# Side-chain swaps in a minibinder against a Deinococcus DUF1999 protein

The target is a DUF1999 domain-containing protein from Deinococcus.

Target sequence: MTLFRYRQFSQPDFEVMQALDLAEQRRTAPEYDVLPEREQEARLSSSLAALRHYERSGHSFVAEGQDDHVRGYVLAQSVWQGDRPAVFVRALVLDDAQDEDMRRGLLRAVVKSAYDAAVYEVHLPVTPELHAAARAEEAHLTGQYAVIHLGTRAESAPGKKLRREG

Starting binder: GIEIRKERLSFKGKEYPLILIFDEEKKTLNIIVSEFPPKNPLEAYEMVLKLVDVAFLYKEYDVNLEISKEPVEVEN

Co-folded model of the target and the binder:
Amino acid sequence: MTLFRYRQFSQPDFEVMQALDLAEQRRTAPEYDVLPEREQEARLSSSLAALRHYERSGHSFVAEGQDDHVRGYVLAQSVWQGDRPAVFVRALVLDDAQDEDMRRGLLRAVVKSAYDAAVYEVHLPVTPELHAAARAEEAHLTGQYAVIHLGTRAESAPGKKLRREG
Amino acid sequence: GIEIRKERLSFKGKEYPLILIFDEEKKTLNIIVSEFPPKNPLEAYEMVLKLVDVAFLYKEYDVNLEISKEPVEVEN
Repeated sequence: MTLFRYRQFSQPDFEVMQALDLAEQRRTAPEYDVLPEREQEARLSSSLAALRHYERSGHSFVAEGQDDHVRGYVLAQSVWQGDRPAVFVRALVLDDAQDEDMRRGLLRAVVKSAYDAAVYEVHLPVTPELHAAARAEEAHLTGQYAVIHLGTRAESAPGKKLRREG
Repeated sequence: GIEIRKERLSFKGKEYPLILIFDEEKKTLNIIVSEFPPKNPLEAYEMVLKLVDVAFLYKEYDVNLEISKEPVEVEN
């Protein structure tokens, strides 16, 4: 696998990050382009407002290949919970969903940045793609993984159905 | 100067105090949801996502987020 360089991102990276996010949405939801515009926007993690917010987080990174192209990113930020901060991972996006080394490297960058900031918890939703990376960091699984099933499949779906947020 | 706004945040059918603290000199915004004791880490994560949505409304500010179990006392 190609070695990656992990660095914080800035405004020149925004366009490629948005392209990566869009490609990821199209890959995981083939009907993405026919969704209502409001729903399309709600699925993206890379709006200008979001990227400006995460640019300042200190816990968000891009992965550059040896050709200096940005090929993936991770968005995370710290949040104060009572007397302790924790870093929360919002999104982790790759140009190649099969590049496990890049996935692990991006998560590792977040973990290292949290530790360097004396923040000792990193929280993330553990999707199937993230299981190996989370295991490599010896994560404790404490949350539930929710699957939204559309149409008739929702009636037989396992787990507790979550109510729509207002 | 410092401006404090006290609002409400709907989350899973219940409303929680939402406190916005604007520092116009530093261009920072502290967003605090109070009286919110998460039942588990997933619930805390879901609230963080909600607070991030609030943060996106204030593009000019460097935003800090906080979840507090207790009431938060603020003075203008």

Nothing here rests on an experiment: the structures and binding outcomes are all predictions.

## Step 1: Position 45

The first swap is arginine in place of the binder's Tyr45, a helix residue that rests against target Phe88 and Pro125 and hydrogen-bonds to the Val89 backbone. The arginine form is predicted to perform far worse than the starting design. It cannot be placed reliably on the target, probably because a flexible, charged chain is a poor substitute for a ring on this nonpolar patch.

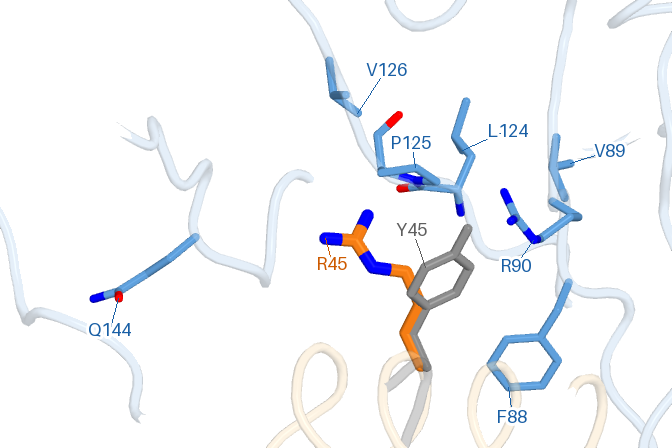
Arginine in place of Tyr45 near target Phe88, Val89 and Pro125, with the old side chain gray, the new one orange and target residues blue. In every panel, a dashed line is a polar contact in that particular model; the text counts only contacts that most of the models share.

## Step 2: Position 56

Tyrosine goes in place of Phe56, which lies against Ala49, Ala50 and His53 on a target helix. The model estimates that binding drops sharply, and offers no trustworthy complex. Only a hydroxyl is added, so the site may lack room or a partner for it.

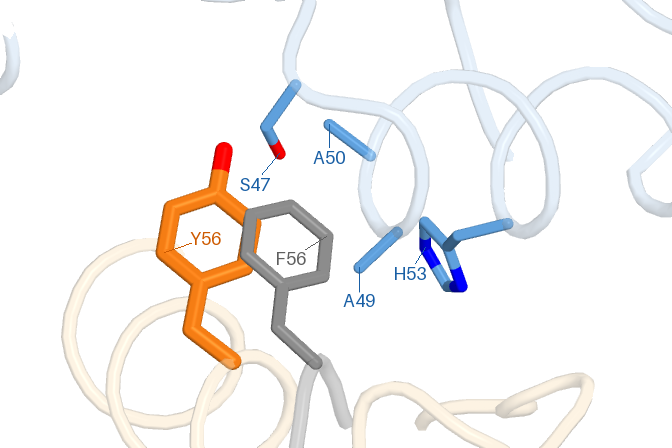
Tyrosine in place of Phe56, near target Ala49, Ala50 and His53.

## Step 3: Position 59

Next is aspartate in place of Lys59, a loop residue that grazes target Arg56. For predicted binding, the swap is highly beneficial, and this becomes the running best.

Asp59 forms a salt bridge with target Arg52, contacts Ala49 and hydrogen-bonds through its backbone to Arg56. Binder Phe56, Leu65 and Ile67 also pick up target Tyr54, Gln77 and Val79, respectively. Reversing the charge beside two arginines likely turns repulsion into attraction.

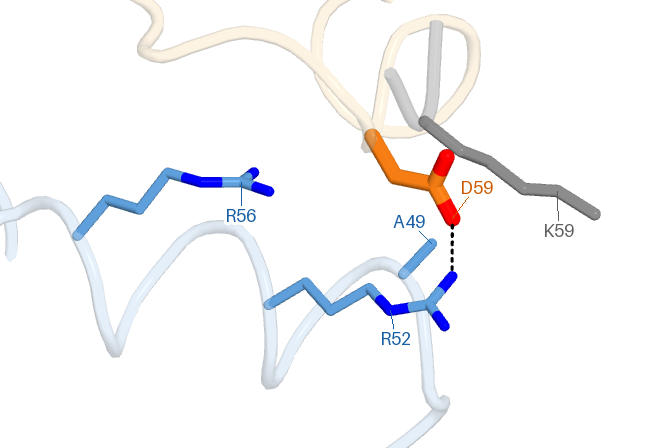
Aspartate in place of Lys59, near target Ala49, Arg52 and Arg56.

## Step 4: Positions 60 and 66

Aspartate goes in place of loop residue Glu60, which skims target Arg56, and valine in place of strand residue Glu66, which leans on target Trp80. Engineered into the running best, the pair roughly preserves modelled binding and is not kept. Both contacts persist, suggesting that neither requires glutamate.

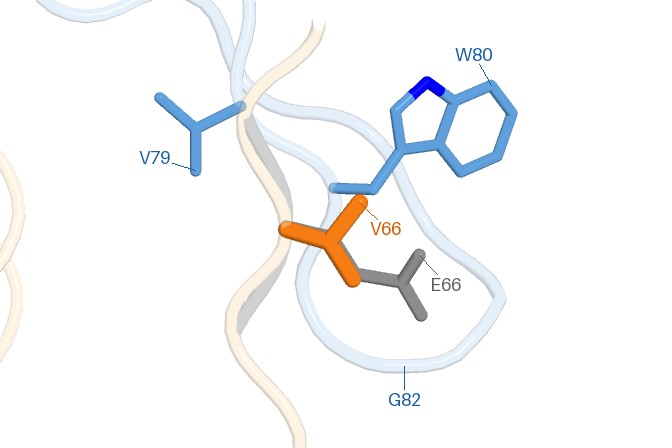
Valine in place of Glu66, near target Trp80.

## Step 5: Position 49

Here we have tyrosine in place of Leu49, a helix residue now only brushing target Arg90. Computed binding after the swap is about the same, so leucine stays. Tyr49 lies against Arg90 and hydrogen-bonds to it, but binder Ile67 loses target Val79. The gain and loss may cancel.

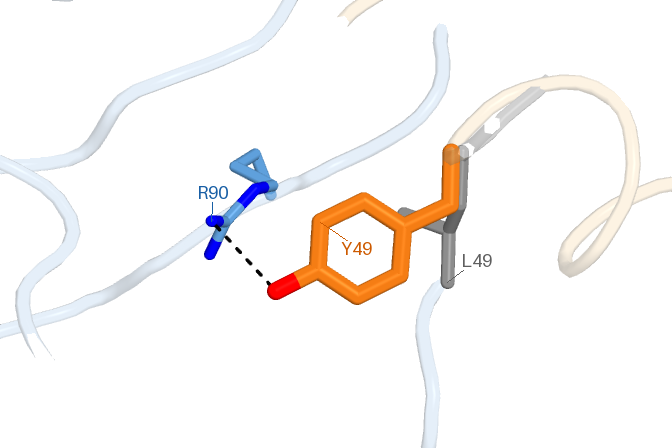
Tyrosine in place of Leu49, near target Arg90.

## Step 6: Positions 55 and 66

This step puts leucine in place of Ala55, a helix residue just reaching target His53, and phenylalanine in place of Glu66, beside target Trp80. In this variant, the predicted interaction is greatly weakened, with no dependable binding mode. Leucine might crowd the target helix, though this step alone cannot separate the swaps.

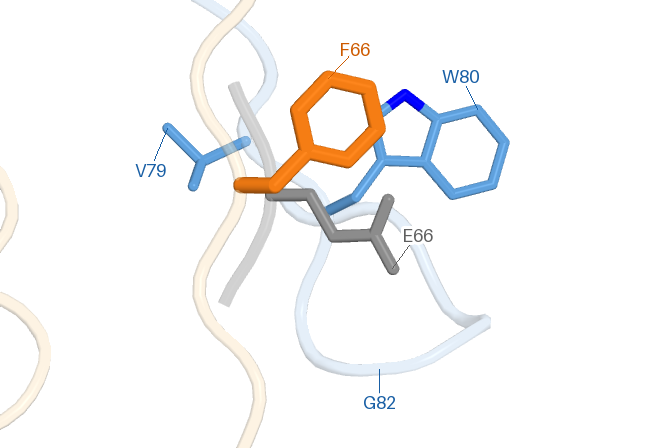
Phenylalanine in place of Glu66, near target Trp80.

## Step 7: Positions 48 and 60

Methionine goes in place of helix residue Val48, which touches target Val79 and Phe88, and lysine in place of Glu60, at the edge of target Arg56. This form is expected to perform on a par with the running best, which stands. Met48 meets the same partners as valine, and Lys60 hardly engages Arg56, which may explain the tie.

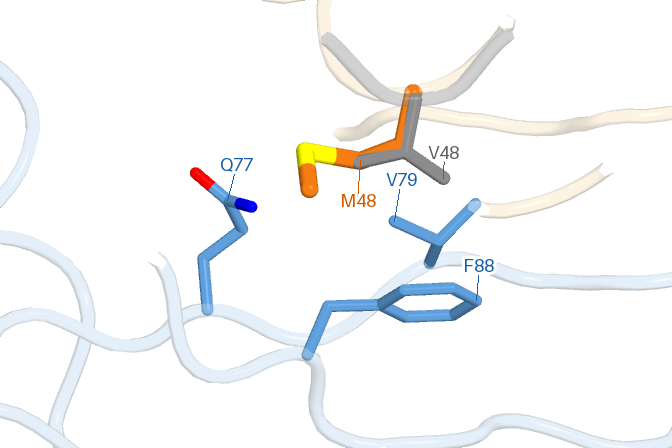
Methionine in place of Val48, near target Val79 and Phe88.

## Step 8: Positions 60 and 63

The swaps are arginine in place of Glu60, near target Arg56, and isoleucine in place of strand residue Val63, against target His53. The model estimates diminished binding, so both are dropped. Each position keeps its contact, and binder Asp62 even gains a salt bridge to target Arg56, so the contacts do not explain the loss.

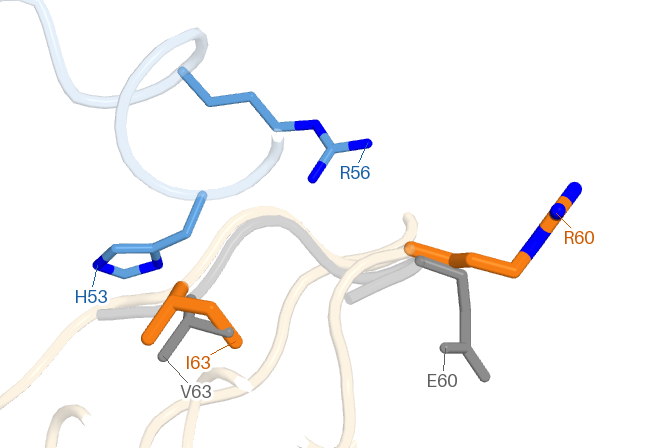
Arginine in place of Glu60 and isoleucine in place of Val63, near target His53 and Arg56.

## Step 9: Positions 48 and 66

Leucine in place of Val48, on target Val79 and Phe88, comes with arginine in place of Glu66, on target Trp80. For computed binding, the combination is harmful and is set aside. Those contacts survive, and Arg66 adds a hydrogen bond to the target's Gly82 backbone. However, binder Leu65 and Ile67 lose target Gln77 and Val79, so the strand may sit less snugly.

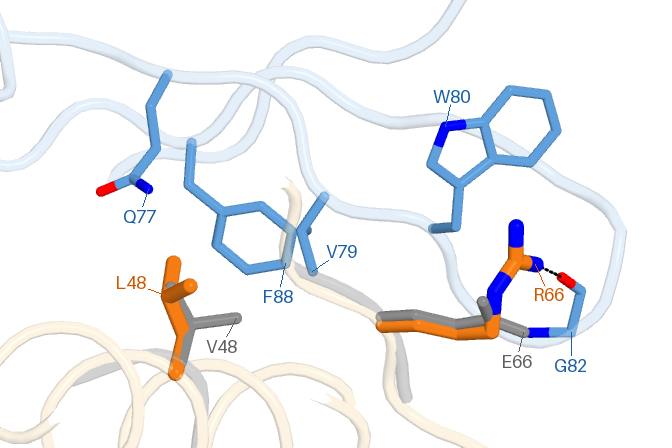
Leucine in place of Val48 and arginine in place of Glu66, near target Val79, Trp80 and Phe88.

## Step 10: Positions 55 and 56

Histidine goes in place of Ala55, close to target His53, and isoleucine in place of Phe56, which covers target Ala49, Ala50, His53 and Tyr54. Built into the running best, these swaps severely loosen predicted binding. No convincing complex emerges; the cause could be added bulk at 55, the missing ring at 56, or both.

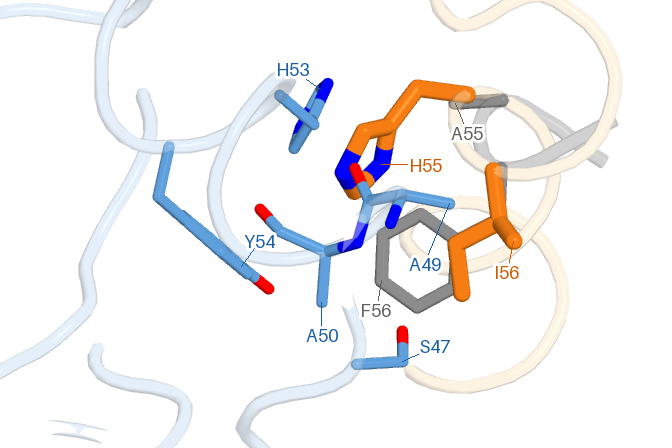
Histidine in place of Ala55 and isoleucine in place of Phe56, overlaid on the earlier pose near target Ala50, His53 and Tyr54.

## Step 11: Positions 48 and 59

Now phenylalanine goes in place of Val48, against target Val79 and Phe88, and asparagine in place of Asp59, the partner of target Arg52. Modelled binding after these swaps is weaker, and neither is kept. Phe48 reaches further, to target Gln77 and Arg90, but Asn59 loses Arg52. The missing salt bridge plausibly outweighs the extra packing.

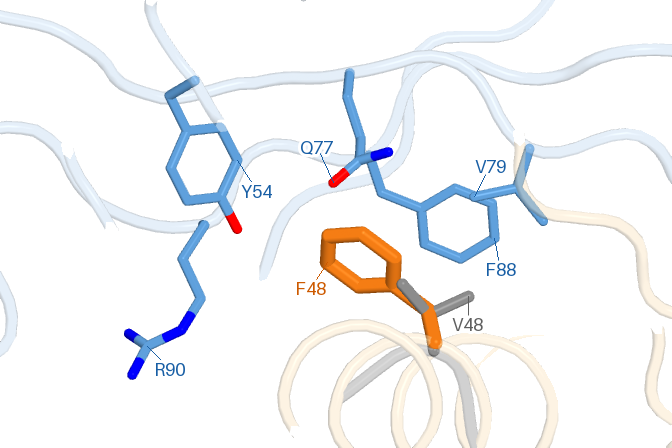
Phenylalanine in place of Val48, near target Gln77, Val79, Phe88 and Arg90.

## Step 12: Position 48

The only swap is tyrosine in place of Val48, again facing target Val79 and Phe88. In this variant, the predicted interaction is strengthened, making it the running best. Tyr48 spans target Gln77, Val79, Phe88 and Arg90 and hydrogen-bonds to Tyr54 and Gln77. The ring seems to fill space that valine leaves open, while the hydroxyl finds polar partners.

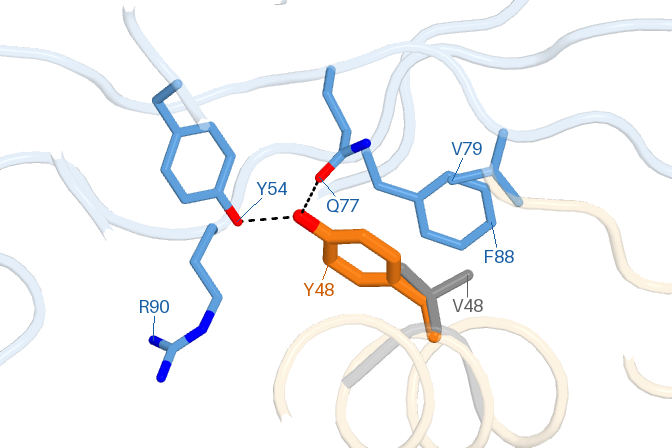
Tyrosine in place of Val48, near target Tyr54, Gln77 and Phe88.

## Step 13: Positions 45 and 48

Arginine goes in place of Tyr45, now touching target Phe88, Val89, Pro125 and Tyr145, and phenylalanine in place of Tyr48, which bonds to target Tyr54 and Gln77. In the model, this form performs far worse than the running best, and its placement is uncertain. Given step 1, Arg45 could be enough to explain that, though losing the Tyr48 hydroxyl may contribute.

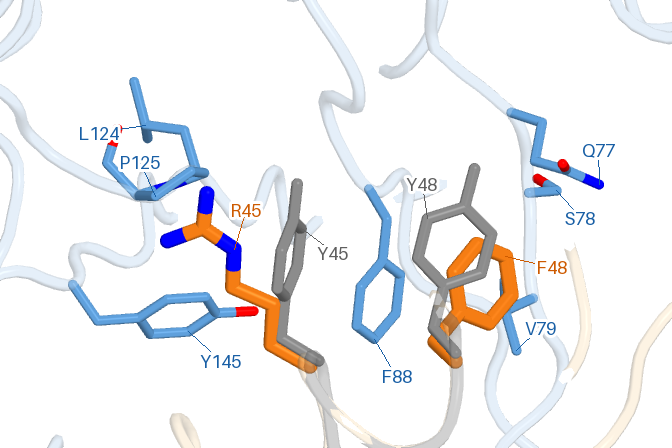
Arginine in place of Tyr45 and phenylalanine in place of Tyr48, overlaid on the earlier pose near target Gln77, Phe88 and Pro125.

## Step 14: Position 61

Lysine goes in place of Tyr61, a loop residue whose backbone hydrogen-bonds to target Arg56. The model estimates much poorer binding and settles on no reliable arrangement. A backbone contact does not explain this. Perhaps the ring supports the loop, or the target's arginines repel lysine.

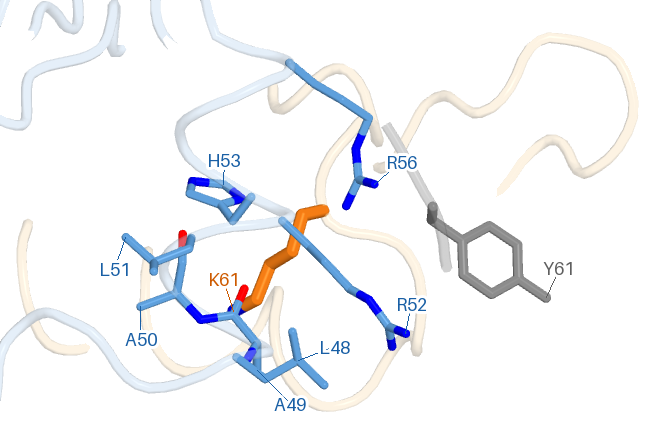
Lysine in place of Tyr61, overlaid on the earlier pose near target Arg52, His53 and Arg56.

## Step 15: Position 45

This swap is glutamine in place of Tyr45, among target Phe88, Val89, Pro125 and Tyr145. For predicted binding it is very harmful, leaving no credible bound structure. Glutamine is neutral and can hydrogen-bond, so the problem it shares with arginine is probably the loss of the ring.

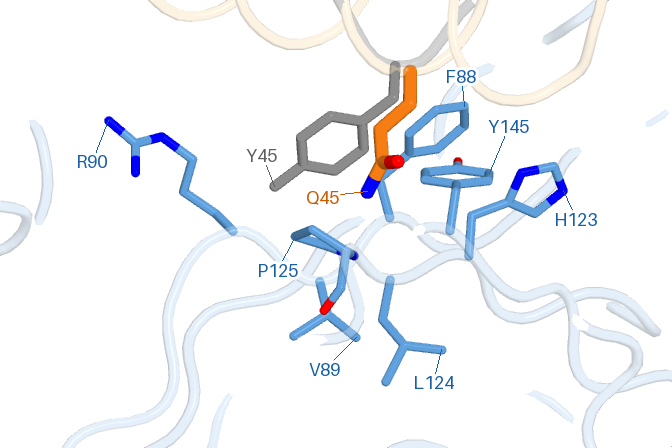
Glutamine in place of Tyr45, overlaid on the earlier pose near target Phe88, Pro125 and Tyr145.

## Step 16: Positions 44 and 66

Leucine goes in place of Ala44, a helix residue scarcely reaching target Gln81 and Phe88, and phenylalanine in place of Glu66, on target Trp80. Engineered into the running best, the pair tightens predicted binding and is kept.

Leu44 now rests against both target residues and Phe66 stays on Trp80, although binder Leu42 loses target Tyr145 and binder Ile67 loses its backbone bond to target Gly82. Added nonpolar packing likely helps, but neither swap can claim the credit alone. Since Phe66 is tolerated here, Leu55 becomes the likelier culprit in step 6.

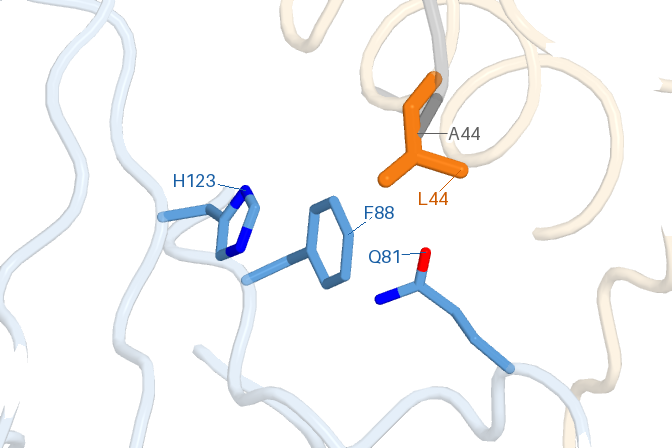
Leucine in place of Ala44, near target Gln81, Phe88 and His123.

## What the target wants

The best design overall carries Leu44, Tyr48, Asp59 and Phe66. It is predicted to bind far better than the start, with a confidently modelled interface.

Final binder: GIEIRKERLSFKGKEYPLILIFDEEKKTLNIIVSEFPPKNPLELYEMYLKLVDVAFLYDEYDVNLFISKEPVEVEN

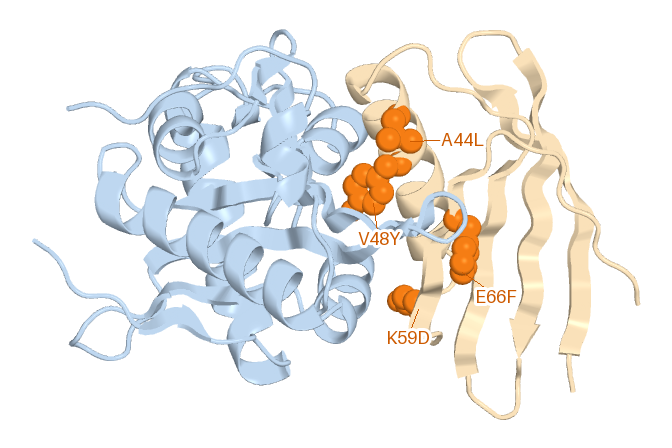
The final complex, with the target pale blue, the binder pale orange and side chains that differ from the start as orange spheres.

On the binder's helix, the predictions favor aromatic anchors: Tyr45 against target Phe88 and Pro125, Tyr48 bonding to target Tyr54 and Gln77, and Phe56 on the target helix. In the loop, they favor a negative charge at 59, facing target Arg52, and keeping Tyr61. Binder Leu65 and Ile67 hold the strand to the backbone of target Trp80. Position 66 between them accepts varied side chains, with phenylalanine favored in combination with leucine at 44.

The predictions argue against removing the ring at binder position 45, adding a hydroxyl at 56, placing lysine at 59 or 61 and, less certainly, enlarging Ala55. They also caution against judging a swap by its new contacts alone, since several variants gain a hydrogen bond or salt bridge without any gain in predicted binding.